# Reading a minibinder interface on the SMAD1 MH1 domain

The starting design was a helical, 90-residue minibinder set against the MH1 domain of human SMAD1 (Mothers against decapentaplegic homolog 1).

Target sequence: PAVKRLLGWKQGDEEEKWAEKAVDALVKKLKKKKGAMEELEKALSCPGQPSNCVTIPRSLDGRLQVSHRKGLPHVIYCRVWRWPDLQSHHELKPLECCEFPFGSKQKEVCINPYHYKRVESPVLP

Starting design: SYKNLSKKEKKPLGRILRRIGRRLARRVRRLLDDYGHKLTIYELEDFNYRLDNIRFFLEEVDDADYDDVIDVFEELEQRIVSLVMEKEAQ

Folding the sequences together gives this model.
């Protein structure tokens, strides 16, 4: 029992604390939008089922500030819920069903992690 | 500060801010044109993404804080210059 507790502390590093802050920031934004929290919960709990876009407002430079770090919002939440080792947006491609993908010139950006798929970054020339 | 202003007070500042933003965007574009050959395709793509997001926001959303606009352009320019200088040091 003590060994399992000590190993649990090993997993509670600074990246996990930062991820908790990122989720908290998202929840605060989505609580203001009717149905948004429910759609996110549906996407996370039933990944094989179709889900709608879950969007937040596009920021000035396209990045989301969480604590002392900035990152692209779709990368942040794909890392939180799907791929903890995700390094950059070049590893992500939006699904065709996504109406507000990162990269589109729209006032909102989708952060539903099941509206993106992970791809290998192309080899540079 | 800018954040305390009403929508009517912000509207004329928004036009000035877009003009300033376009001037700053041209400066960043010039840096990328002049020194972009020293950067990888991914580095260039990331800088262009950030520049394009700022331009879109200023022209279409029109709800930017002046200090935030100055900060993101300065940060972007500093990142480009720092990376170019790093490449030149090799």
């Amino acid at each position: 029992p003590a060994v399992k507790r000590l190993l649990g502390w090993k997993q509670g590093d600074e990246e996990e604390k930062w991820a908790e802050k990122a989720v908290d920031a998202l929840v605060k934004k989505l609580k203001k939008k009717k149905g948004a929290m429910e759609e996110l919960e549906k996407a996370l709990s039933c990944p094989g089922q179709p889900s709608n876009c879950v969007t937040i407002p596009r920021s000035l430079d396209g990045r989301l500030q969480v604590s002392h770090r900035k990152g692209l919002p779709h990368v942040i939440y794909c890392r939180v819920w799907r791929w903890p080792d995700l390094q950059s947006h070049h590893e992500l491609k939006p699904l065709e069903c996504c109406e507000f993908p990162f990269g589109s010139k729209q006032k909102e950006v989708c952060i539903n992690p099941y509206h993106y798929k992970r791809v290998e970054s192309p080899v540079l020339p | 500060s800018y954040k305390n202003l009403s929508k009517k007070e912000k509207k004329p500042l928004g036009r000035i801010l877009r003009r300033i933003g376009r001037r700053l965007a041209r400066r960043v574009r010039r840096l990328l044109d002049d020194y972009g050959h020293k950067l990888t395709i991914y580095e260039l793509e990331d800088f262009n993404y950030r520049l394009d997001n700022i331009r879109f926001f200023l022209e279409e959303v029109d709800d930017a804080d002046y200090d935030d606009v100055i900060d993101v352009f300065e940060e972007l320019e500093q990142r480009i210059v720092s990376l170019v200088m790093e490449k030149e040091a090799q």

All structures and binding effects described here were computed, and none was measured in an experiment.

The binder's second helix made most of the contacts. At one end, its Tyr42, Glu45 and Asp46 met the target around His89 and His90. Farther along, its Asn53, Ile54 and Phe57 lay against the target loop running from Arg58 to Arg63, while its Phe56 reached a second loop at Lys105 to Lys107. From the third helix, binder Val69 and Val72 touched target Leu60, and binder Glu75 formed salt bridges with target Arg63 and Lys70.

Each variant was compared with the parent sequence, meaning the best design up to that point.

## 1. V69I

The V69I variant was predicted to bind about as tightly as the parent sequence. Isoleucine is one carbon larger than valine, and either residue at this third-helix position rested against target Leu60. A few contacts shifted elsewhere to no net effect, and the substitution was not kept.

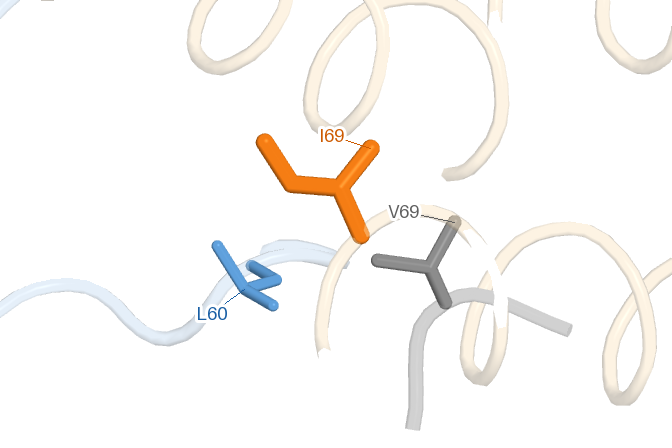
V69I beside target Leu60, with the old side chain in gray, the new one in orange and target residues in blue. In every panel, a dashed line is a polar contact in that particular model; only those that persist from model to model count as bonds in the text.

## 2. E45S

Here the substitution was E45S, and predicted binding was greatly diminished. Glu45, in the binder's second helix, had hydrogen-bonded to target His90, whereas serine bonded to both His89 and His90. Binder Tyr42 and Asp46 lost hydrogen bonds to the target, but the same losses had been harmless with V69I, so the contacts do not explain the drop. Glutamate stayed.

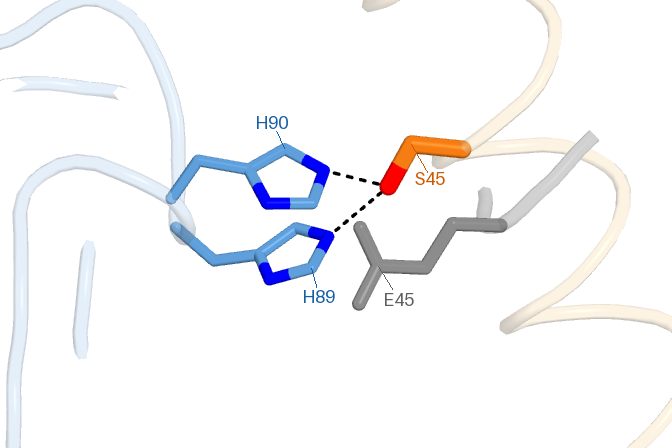
E45S with target His89 and His90.

## 3. F56Y

The modelled interaction between the target and the F56Y variant suffered badly. Binder Phe56 had nestled among target Arg58, Lys105, Gln106 and Lys107, but the variant could not be placed reliably. Tyrosine adds only a hydroxyl, so perhaps that group lacked room or a bonding partner. Phenylalanine was retained.

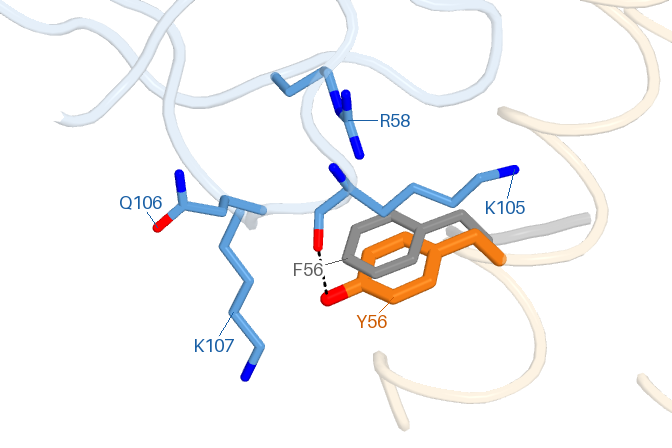
F56Y with target Arg58, Lys105, Gln106 and Lys107.

## 4. F57S

With F57S, the predicted association with the target deteriorated sharply. The ring of binder Phe57 had covered target Arg58, Ser59 and Leu60. Serine still touched Leu60 and made hydrogen bonds to its backbone and to target Arg58, but binder Ile54 lost its own backbone bond to that leucine. The new polar contacts apparently could not replace a broad nonpolar surface, and the variant was dropped.

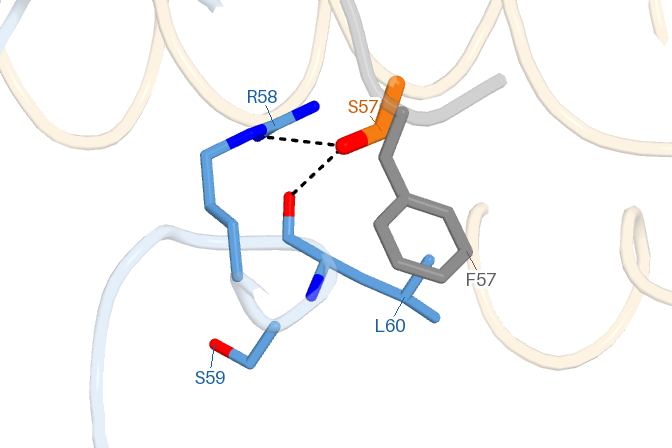
F57S with target Arg58, Ser59 and Leu60.

## 5. R50W+A64I

In this binder, R50W+A64I strongly reduced computed binding. Arg50, in the binder's second helix, had lain against target Arg63 despite their shared positive charge, and Ala64, in a binder loop, had only grazed target Leu60. With both replaced by bulky hydrophobic residues, no dependable binding arrangement emerged. The loss cannot be assigned to either substitution alone, and neither was kept.

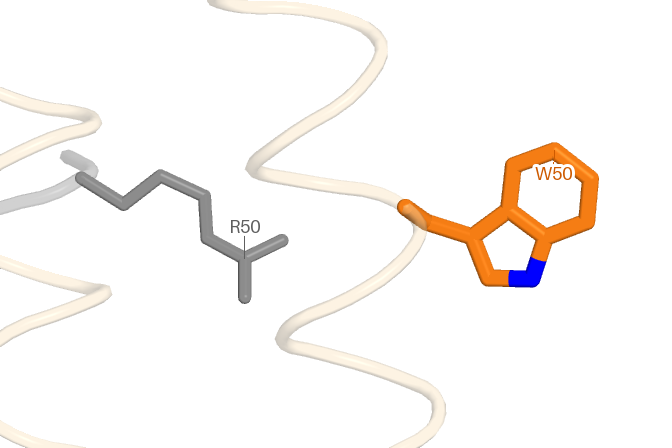
R50W with the old binder laid onto the new pose, where no target residue was near enough to draw.

## 6. E45A

The E45A variant was predicted to bind far less tightly than the parent sequence. Alanine's methyl group cannot make the hydrogen bond that binder Glu45 had made to target His90, and the variant's position on the target was uncertain. Together with E45S, this suggested that glutamate's length or charge mattered in the starting design, which remained the parent sequence.

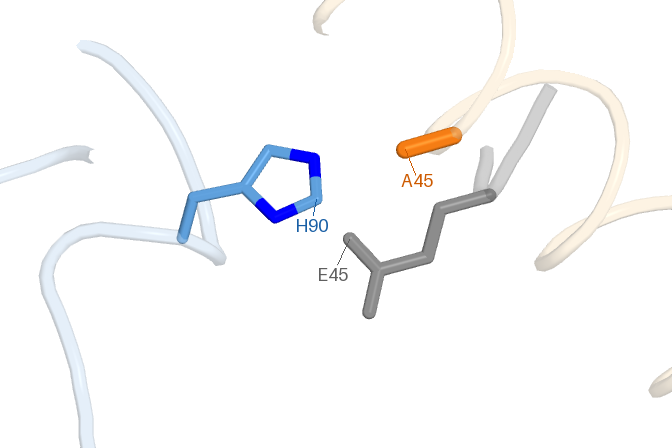
E45A beside target His90.

## 7. E45S+D46M

Next came E45S+D46M, and predicted binding was enhanced. Binder Ser45 again hydrogen-bonded to target His89 and His90. Binder Asp46 had bonded to those histidines too, but methionine instead lay against target Arg63 and Leu72, where a flexible nonpolar chain suits both the leucine and the arginine's hydrocarbon stem. New salt bridges joined binder Arg50 to target Asp61 and binder Asp63 to target Lys107.

This variant differed from the poorly performing E45S only by D46M, so methionine made the difference when serine was present. Whether serine itself helped was not established. The pair was carried forward as the new parent sequence.

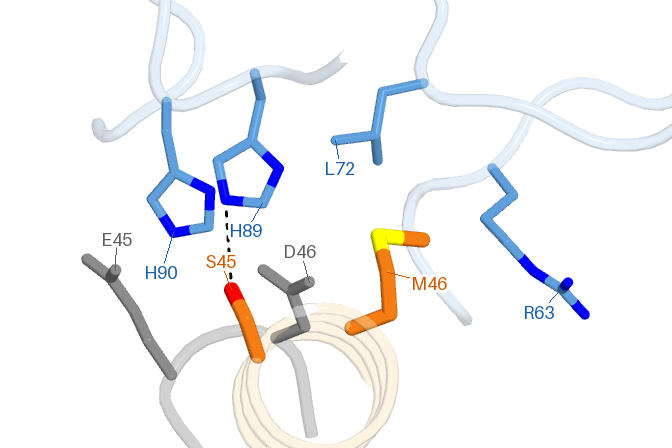
E45S+D46M with target Arg63, Leu72, His89 and His90.

## 8. R79D

The modelled interaction between the target and the R79D variant benefited. Arg79, in the binder's third helix, had made no lasting contact, and aspartate only brushed target Arg63. Nearby, however, binder Glu75 regained a salt bridge to that arginine, although it also approached the like-charged target Asp61, and binder Asp63 lost its bridge to target Lys107. Swapping a positive charge for a negative one probably suited this basic patch of the target. R79D joined the parent sequence.

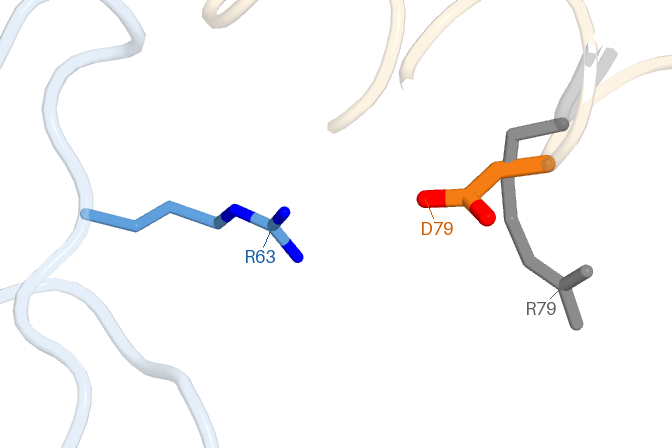
R79D near target Arg63.

## 9. V69I

With V69I, now on the updated parent sequence, the predicted association seemed to improve slightly. Binder Ile69 touched target Leu60 just as valine had, and nothing shifted elsewhere. The extra carbon may have made a snugger fit, but the contacts do not show why it helped here and was neutral earlier. The substitution was carried forward.

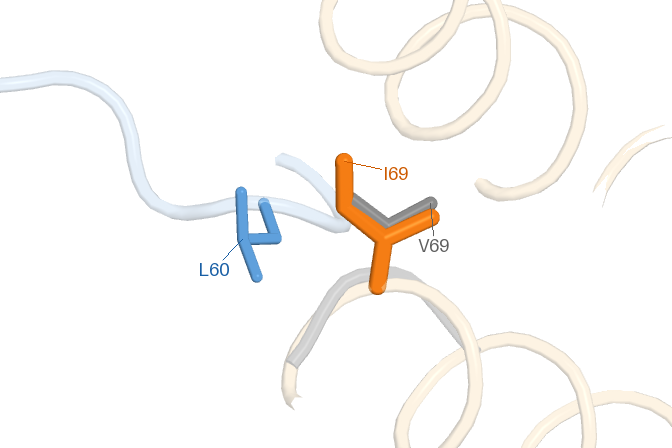
V69I against target Leu60.

## 10. F56Q

In this binder, F56Q greatly reduced computed binding. Binder Phe56 had spanned target Lys105, Gln106 and Lys107. Of these, glutamine touched only Lys105, while hydrogen-bonding to its backbone and to target Arg58. As with F57S, added hydrogen bonds seemed a poor trade for an aromatic ring. Since tyrosine had also fared badly, the site appeared to prefer a wholly nonpolar ring, and phenylalanine stayed.

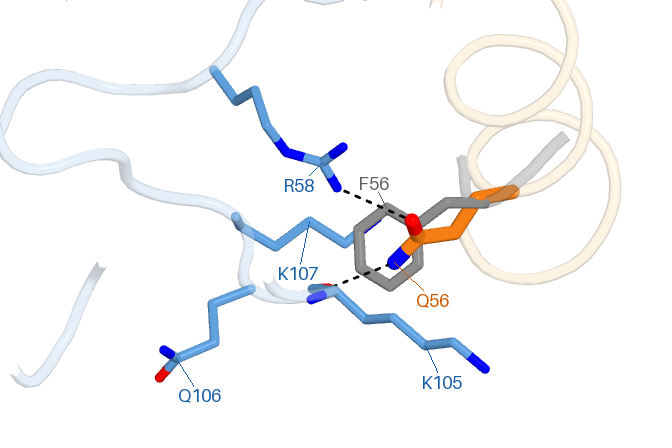
F56Q with target Arg58, Lys105, Gln106 and Lys107.

## 11. M46Y

The M46Y variant was expected to bind about as tightly as the parent sequence. Tyrosine preserved methionine's contacts with target Arg63 and Leu72 and added a hydrogen bond to the arginine, while binder Ser45 lost its bond to target His89. Covering this patch may have mattered more than which large side chain covered it. Methionine was retained.

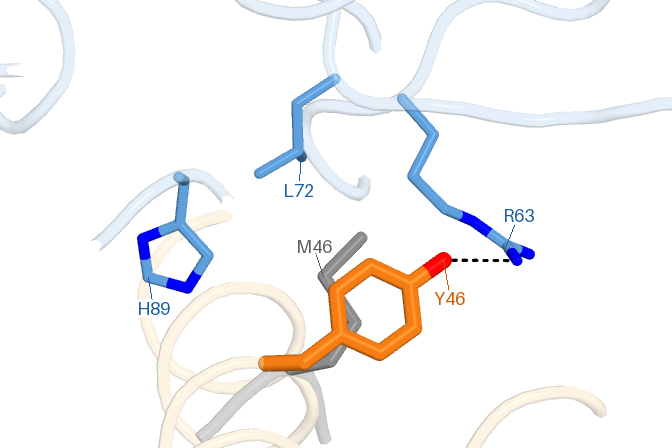
M46Y with target Arg63, Leu72 and His89.

## 12. I69L

Here I69L was examined, and predicted binding was essentially unaffected. Leucine is the same size as isoleucine but branches differently, and both touched target Leu60. With valine, isoleucine and leucine so close in outcome, binder position 69 looked tolerant of different aliphatic shapes. The parent sequence kept isoleucine.

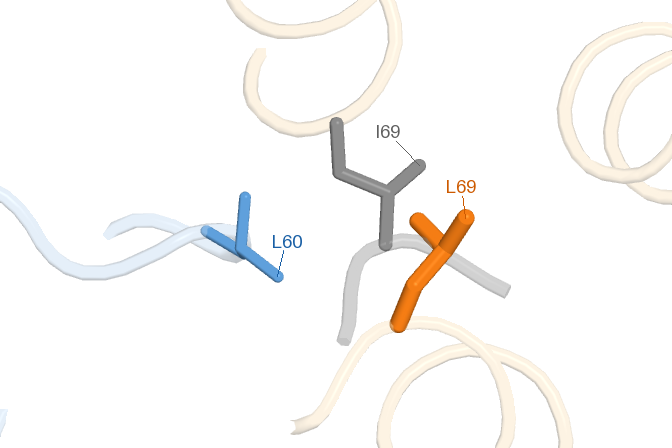
I69L beside target Leu60.

## 13. S45Y+I54N

The modelled interaction between the target and the S45Y+I54N variant suffered heavily, and the binder sat in a different pose. Binder Ser45 had hydrogen-bonded to target His89, but tyrosine ended up against target Leu60. Binder Ile54 had touched target Asp61 and shared a backbone hydrogen bond with Leu60, whereas asparagine made no consistent contact. Crowding near the histidines or the loss of nonpolar support for the loop could each have been responsible. Neither substitution was kept.

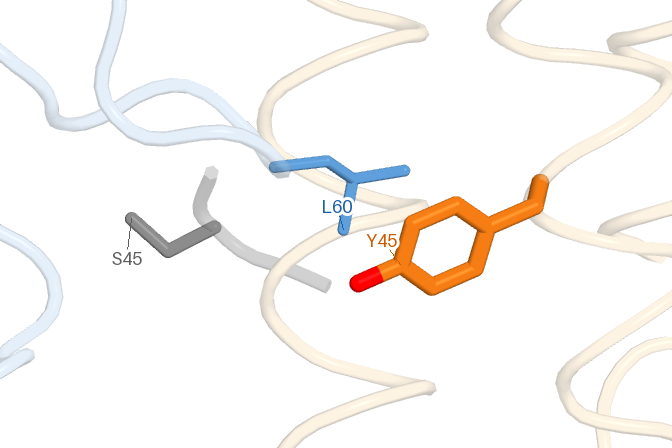
S45Y with target Leu60, shown with the old binder laid onto the new pose.

## 14. V72I

With V72I, the predicted association with the target deteriorated. Val72, in the binder's third helix, had touched target Leu60, and isoleucine reached target Asp61 as well. Binder Tyr49 and Phe57 lost interactions with target Arg58, although binder Asn53 gained one. The larger side chain may have nudged the target loop out of a comfortable fit. Valine stayed.

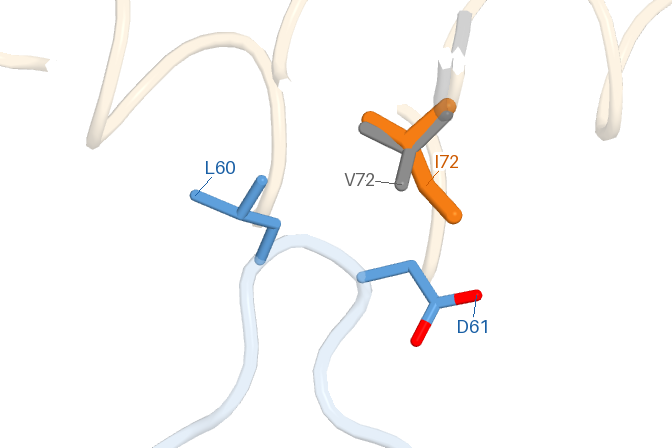
V72I with target Leu60 and Asp61.

## The final design and what the target wants

The best design was variant 9, which carried E45S+D46M+V69I+R79D. It was predicted to bind far better than the starting design, and its interface was modelled with confidence.

Final design: SYKNLSKKEKKPLGRILRRIGRRLARRVRRLLDDYGHKLTIYELSMFNYRLDNIRFFLEEVDDADYDDIIDVFEELEQDIVSLVMEKEAQ

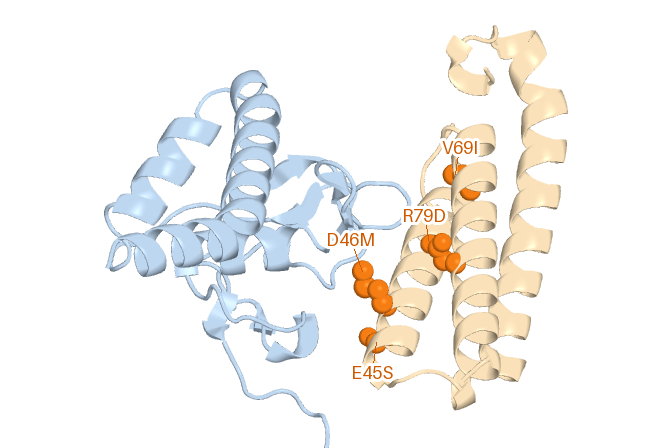
The whole final complex, with the target in pale blue, the binder in pale orange and the side chains that differ from the start as orange spheres.

The predictions favored a binder that surrounds target Leu60 with nonpolar side chains: phenylalanine at position 57, valine at 72 and a medium-sized aliphatic residue at 69. Binder Ile54 added a backbone hydrogen bond to the same leucine, although its side chain was never varied alone. Against the target loop from Lys105 to Lys107, they favored phenylalanine at binder position 56.

Around target Arg63 and Leu72, the predictions favored a large, mostly nonpolar residue such as methionine or tyrosine at binder position 46, and aspartate over arginine at 79, near binder Glu75. Binder position 45, facing the target histidines, depended on its neighbor: glutamate was preferred beside Asp46, while serine was accepted beside Met46.

The changes to avoid, by these predictions, were polar replacements for either interface phenylalanine, even when they added hydrogen bonds, extra bulk at binder position 72, and the pairs R50W+A64I and S45Y+I54N.